Reshaping an antibody against a flavodoxin-like domain

A glutamate projecting from a helix marked the modelled binding site on the target, a flavodoxin-like domain-containing protein from unclassified Chloroflexota. The binder was an antibody Fv, numbered here sequentially along each chain. All structures and binding outcomes below came from computation, and none was measured.

Target sequence: MSMSNKILVTYASRTGATAGVAEAIAKTLAENGAEVDVYPMQEVFNLTPYHAVIAGSAVQNRQWLPEAMQFIRTHQTELNRKPFAMFLCA

Starting design: VH: QVQLVESGGGLVKPGGSLRLSCAASGFTLSDDRMNWVRQAPGKGLEWVGRILAKDQGSTTDHAAPVKGRFAISRDDSENTLYLQMNSLKTEDTAVYYCTTDPGLYISIKKRKPDVWGQGTMVTVSS VL: DIQMTQSPSSLSASVGDRVTITCRAGQSLILGFNWYQQKPGKAPKLLIYAADYLQSGVPSRFSGSGSGTDFTLTISSLQREDFATYYCQQSRSPWSFGGGTKVEIK

That glutamate, target E23, made hydrogen bonds to the backbone of light-chain I30 and L31 in CDR-L1 and a salt bridge with light-chain R92 in CDR-L3. Another, target E43, paired with heavy-chain R33 in CDR-H1 and R50 in CDR-H2. Each variant was built from and compared with the incumbent, the best design so far.

The first variant was heavy-chain R33M + light-chain Y53L. The arginine had rested against target Y39 while pairing with E43, and the CDR-L2 tyrosine had hydrogen-bonded to target E31. It scored below the starting design and was dropped. Methionine only grazed target Y39 and E43, and leucine found no lasting partner. Both swaps removed a polar partner from a glutamate, so either could have been responsible.

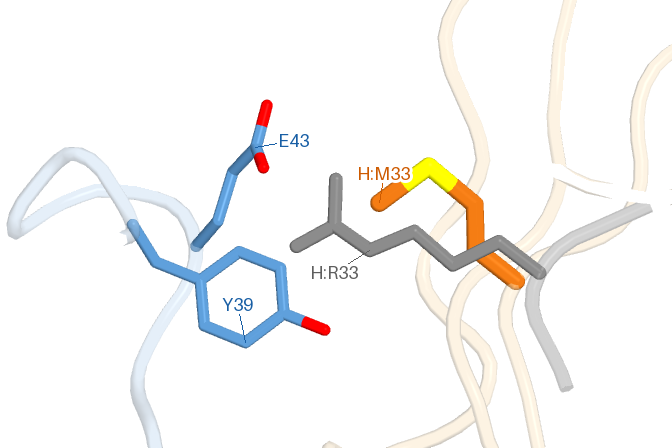
Heavy-chain R33M is shown near target Y39 and E43, with the old side chain gray, the new one orange and target residues blue. The close-ups each come from a single predicted structure, whose polar contacts are dashed; the text counts only contacts that most of the models share.

Next came heavy-chain D55S + light-chain I30G. The CDR-H2 aspartate had brushed target F45, N46 and P49, while the isoleucine had met target E23 and A24. The pair underperformed badly in silico and was discarded. Serine gained a backbone hydrogen bond to target N46 and contact with P49, but glycine lost the bond to E23 and the contact with A24. Glycine's flexibility and missing side chain may have loosened the loop.

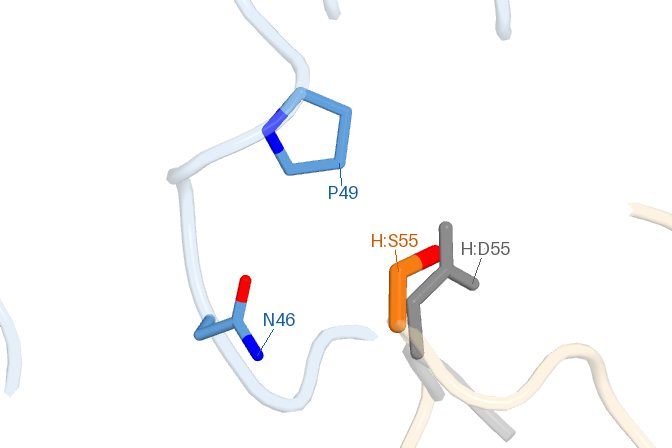
Heavy-chain D55S is shown with target N46 and P49.

Light-chain L29F + I30V changed a leucine at the fringe of target E23 and the isoleucine lying against target A24. This was predicted to stabilize the complex, and the variant became the incumbent. Phenylalanine stayed peripheral, whereas valine kept the backbone bond and nestled against target G20, E23, A24 and K27. The shorter side chain plausibly fitted the helix better, although neither swap was tested alone.

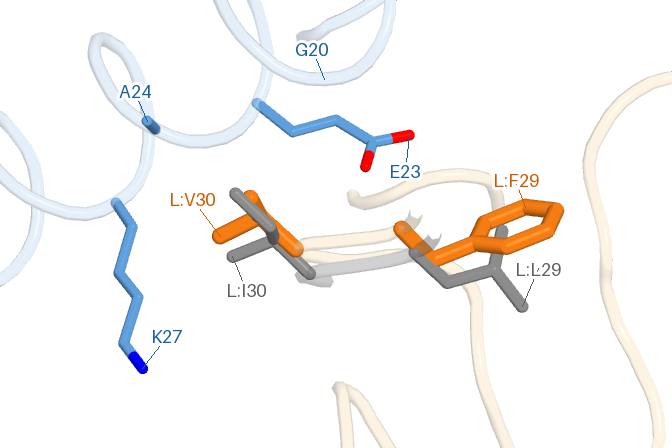
Light-chain L29F + I30V is shown beside target G20, E23, A24 and K27.

Heavy-chain I106V + light-chain V30I altered a CDR-H3 residue then skimming target V36, along with the new valine on the helix. The result scored below the incumbent and was set aside. Heavy-chain V106 had no consistent contact, and the restored light-chain isoleucine lost target G20 and K27, again suggesting a poorer fit.

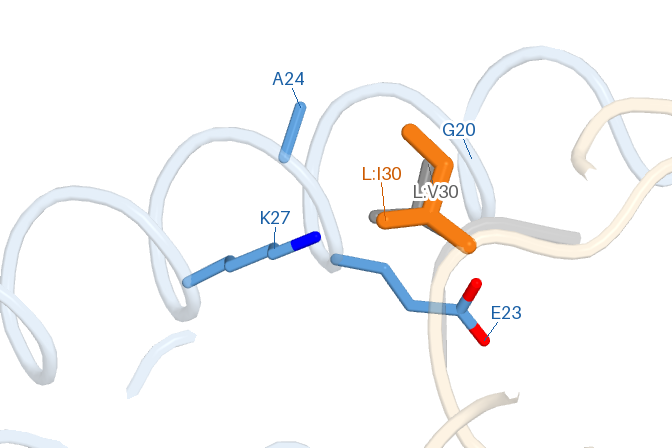
Light-chain V30I appears with target G20, E23, A24 and K27.

In heavy-chain R33N + light-chain F29T, the outgoing arginine had engaged target Y39 and E43, and the phenylalanine had scarcely reached target E23. The variant scored far below the incumbent, which stayed. No reliable binding arrangement emerged, so contacts could not explain the result, though losing the salt bridge was a reasonable suspect.

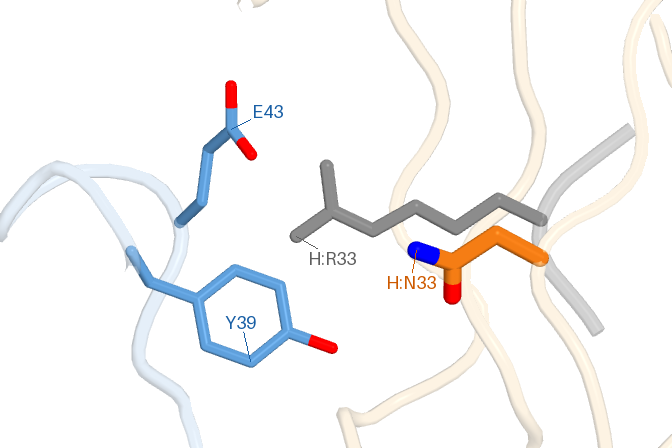
Heavy-chain R33N is shown with target Y39 and E43.

Heavy-chain R50K + light-chain S93D replaced the other arginine paired with target E43 and a CDR-L3 serine that grazed the same glutamate. Predicted stability was essentially unchanged, and the incumbent was retained. Lysine preserved the salt bridge, while aspartate made no persistent contact. A long, positively charged side chain seemed sufficient at heavy-chain position 50.

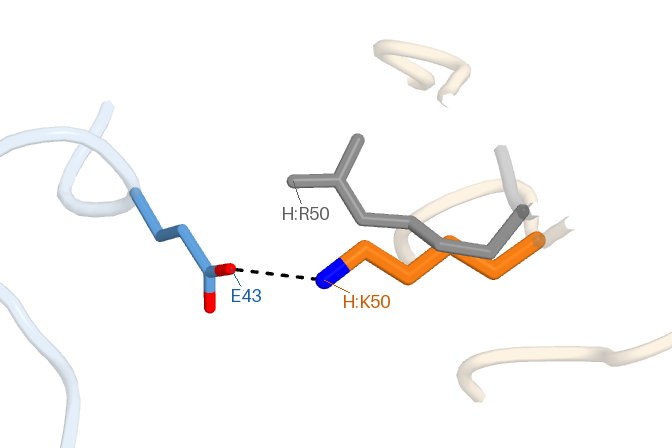
Heavy-chain R50K is drawn beside target E43.

Light-chain V30L + R92P exchanged the valine on the target helix and the arginine that met target A19 and E23. The swaps were predicted to destabilize the complex greatly and were rejected. The antibody shifted: proline lay against target P40, leucine hardly reached E23, and heavy-chain contacts formed with target F45 and N46. A lost salt bridge, proline's backbone constraint or leucine's bulk could each have contributed.

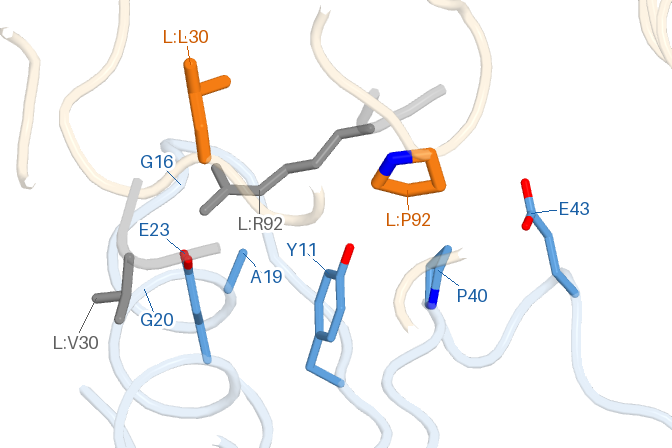
Light-chain V30L + R92P is shown amid target residues including A19, E23 and P40.

Heavy-chain R50N + light-chain R92Q put neutral amides in place of arginines paired with target E43 and E23, respectively. In silico it underperformed severely, leaving the incumbent in place. The antibody could not be positioned with confidence. Amides can hydrogen-bond but cannot balance a glutamate's charge, which may have mattered at either site.

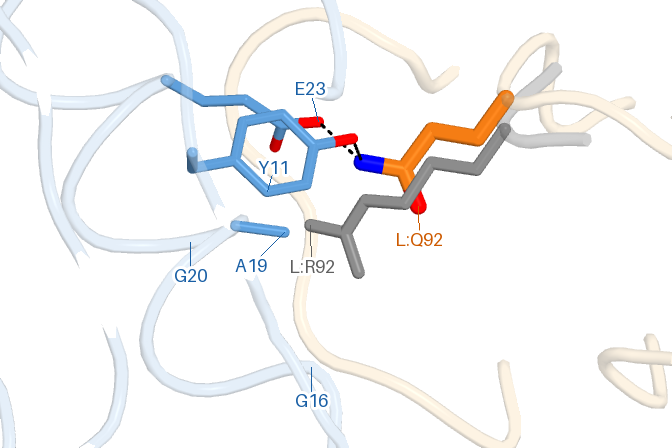
Light-chain R92Q appears with target Y11, G16, A19, G20 and E23.

Heavy-chain I108L + light-chain R92H changed a CDR-H3 isoleucine resting on target A30 and, again, the arginine at target A19 and E23. This scored far below the incumbent and was abandoned. There was no trustworthy complex to inspect. Histidine, shorter and mostly uncharged, probably replaced arginine poorly, but the heavy-chain swap could not be cleared.

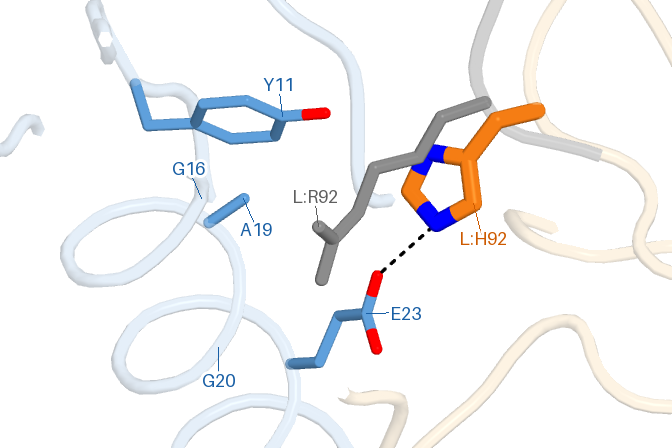
Light-chain R92H is shown with target Y11, G16, A19, G20 and E23.

Light-chain V30I + L31M involved neighbors whose backbones bonded to target E23 and which both touched target K27. The variant underperformed in silico and was not kept. The backbone bonds survived, methionine added target A26, and the heavy chain gained contacts at target F45 and N46. Isoleucine again lacked valine's contact with target G20, a possible cause, though the contacts gave no clear explanation.

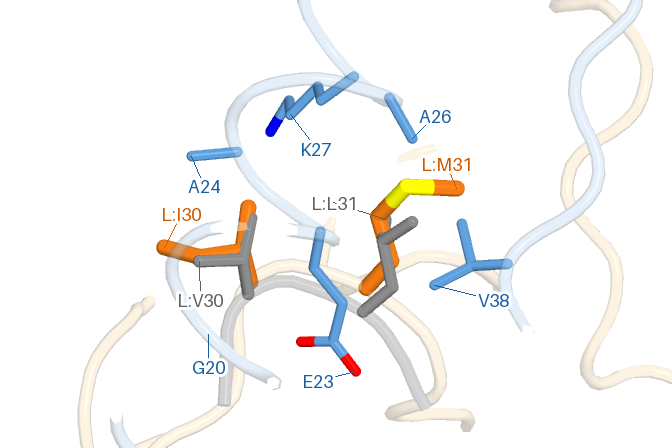
Light-chain V30I + L31M is drawn with target residues including G20, E23, A26 and K27.

Heavy-chain I106V + light-chain L31F replaced the isoleucine at the edge of target V36 and the leucine lying across target E23 and K27. A large destabilization was predicted, so the incumbent stood. The new valine merely brushed target A30. Phenylalanine held on to target E23, but both it and light-chain V30 lost target K27, which met light-chain Y53 instead. The rigid ring may have seated the loop poorly.

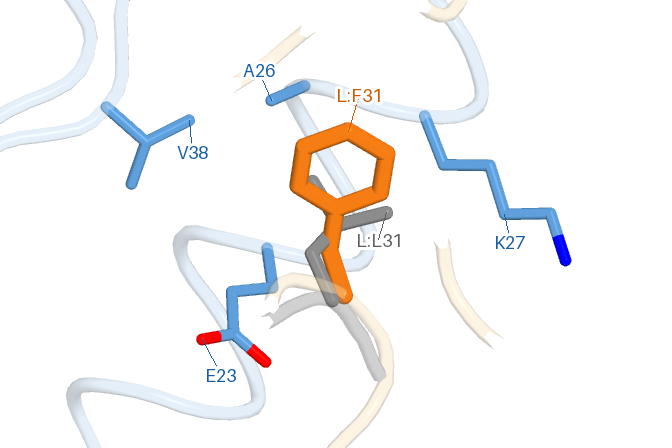
Light-chain L31F is shown beside target E23, A26, K27 and V38.

Heavy-chain D114N + light-chain S28L changed a CDR-H3 aspartate with no regular target partner and a CDR-L1 serine that skimmed target G16. It outperformed the incumbent in silico, and both swaps were carried forward. Asparagine remained out of contact, leucine still only skimmed target G16, and light-chain V30 lost target K27. The contacts did not account for the gain.

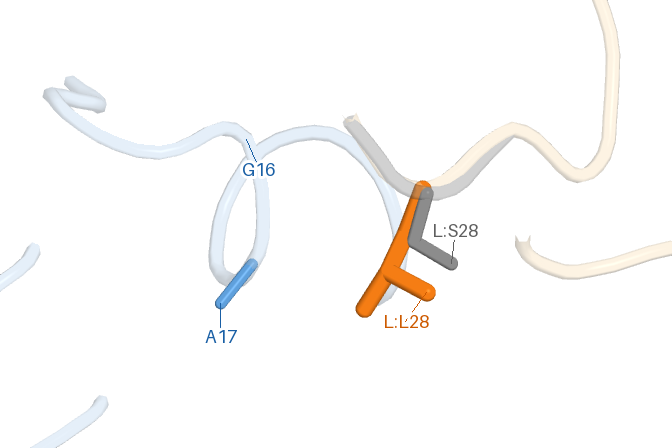
Light-chain S28L appears near target G16 and A17.

In heavy-chain I106T + light-chain G32R, the isoleucine had made only glancing contact with target V36 and D37, and the CDR-L1 glycine none that lasted. The variant scored above the incumbent and replaced it. Threonine settled against target A26, A30 and V36, hydrogen-bonding to the V36 backbone through both its own backbone and its hydroxyl. Arginine lay along target E23, V38 and Y39, bonding through its backbone to E23 and through its side chain to the V38 backbone, while heavy-chain L104 lost contact there. Both swaps plausibly helped by satisfying exposed backbone groups on the target strand, but their shares could not be separated.

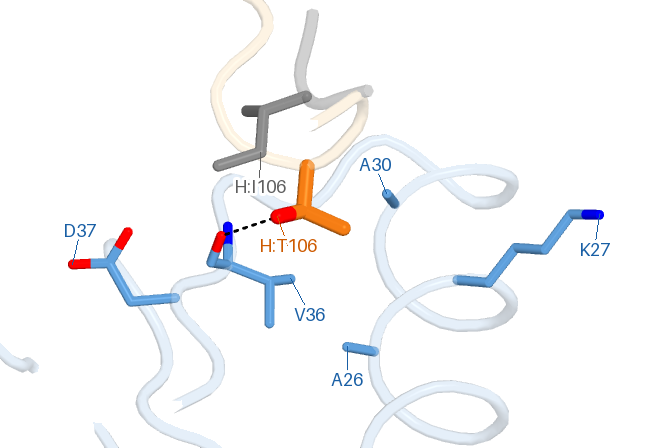
Heavy-chain I106T is shown with target A26, K27, A30, V36 and D37.

Light-chain V30G + L31R removed the valine covering target G20, E23 and A24 and the leucine against target E23 and K27. It scored far below the new incumbent and was discarded. Glycine lost its backbone bond, the incoming arginine sat close to the positive target K27, and light-chain R32 let go of target E23 and Y39. Charge repulsion and a slacker loop were both likely contributors.

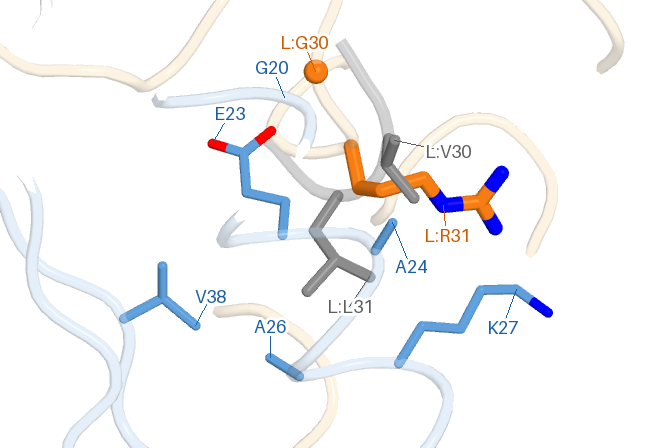
Light-chain V30G + L31R is drawn with target residues including G20, E23, A24 and K27.

Light-chain V30P + S93I changed that same helix-facing valine and the serine on the margin of target E43. The variant scored about level with the incumbent and was not adopted. Proline covered target G20, E23 and A24, with a backbone hydrogen bond to K27 instead of E23, while isoleucine stayed marginal. Proline has no backbone NH to donate, but its compact ring apparently filled the space much as valine had.

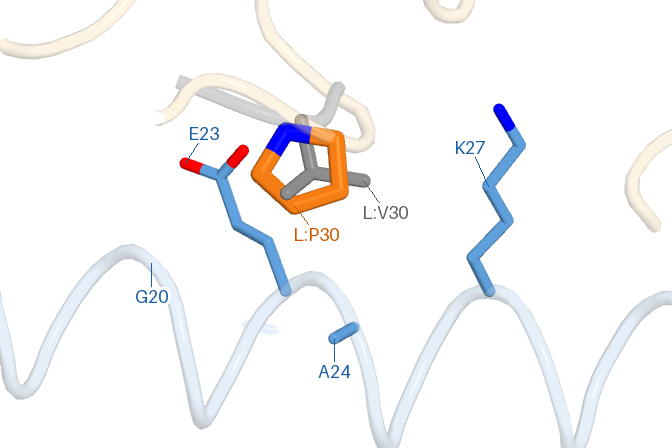
Light-chain V30P is shown beside target G20, E23, A24 and K27.

The best design overall carried heavy-chain I106T + D114N and light-chain S28L + L29F + I30V + G32R. It scored far above the start, with a confidently predicted interface.

Final design: VH: QVQLVESGGGLVKPGGSLRLSCAASGFTLSDDRMNWVRQAPGKGLEWVGRILAKDQGSTTDHAAPVKGRFAISRDDSENTLYLQMNSLKTEDTAVYYCTTDPGLYTSIKKRKPNVWGQGTMVTVSS VL: DIQMTQSPSSLSASVGDRVTITCRAGQLFVLRFNWYQQKPGKAPKLLIYAADYLQSGVPSRFSGSGSGTDFTLTISSLQREDFATYYCQQSRSPWSFGGGTKVEIK

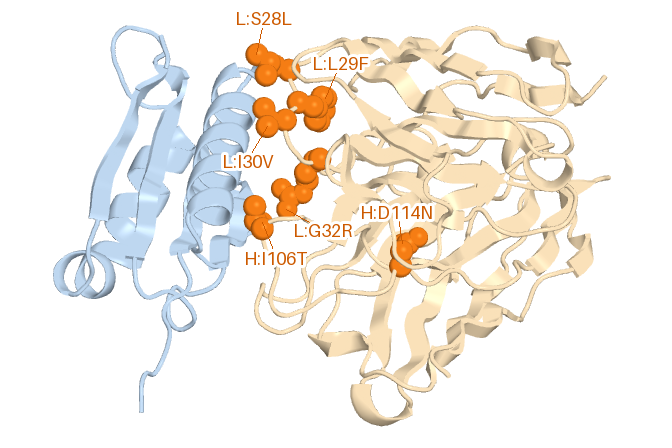
The whole final complex is shown with the target pale blue, the binder pale orange and side chains changed from the start as orange spheres.

Taken together, the predictions favored positive partners for the target's glutamates: light-chain R92 for target E23, and heavy-chain R33 plus arginine or lysine at heavy-chain 50 for target E43. Along the helix they favored compact valine or proline at light-chain 30 and leucine at 31, with the loop backbone bonded to target E23. At the strand they favored heavy-chain T106 and light-chain R32, whose side chains reached the backbone of target V36 and V38.

The changes to avoid, by these predictions, were neutral replacements for the salt-bridging arginines, glycine or bulkier side chains at light-chain 30, and an aromatic ring or positive charge at light-chain 31. Because every variant combined swaps, these preferences for single positions remained inferences.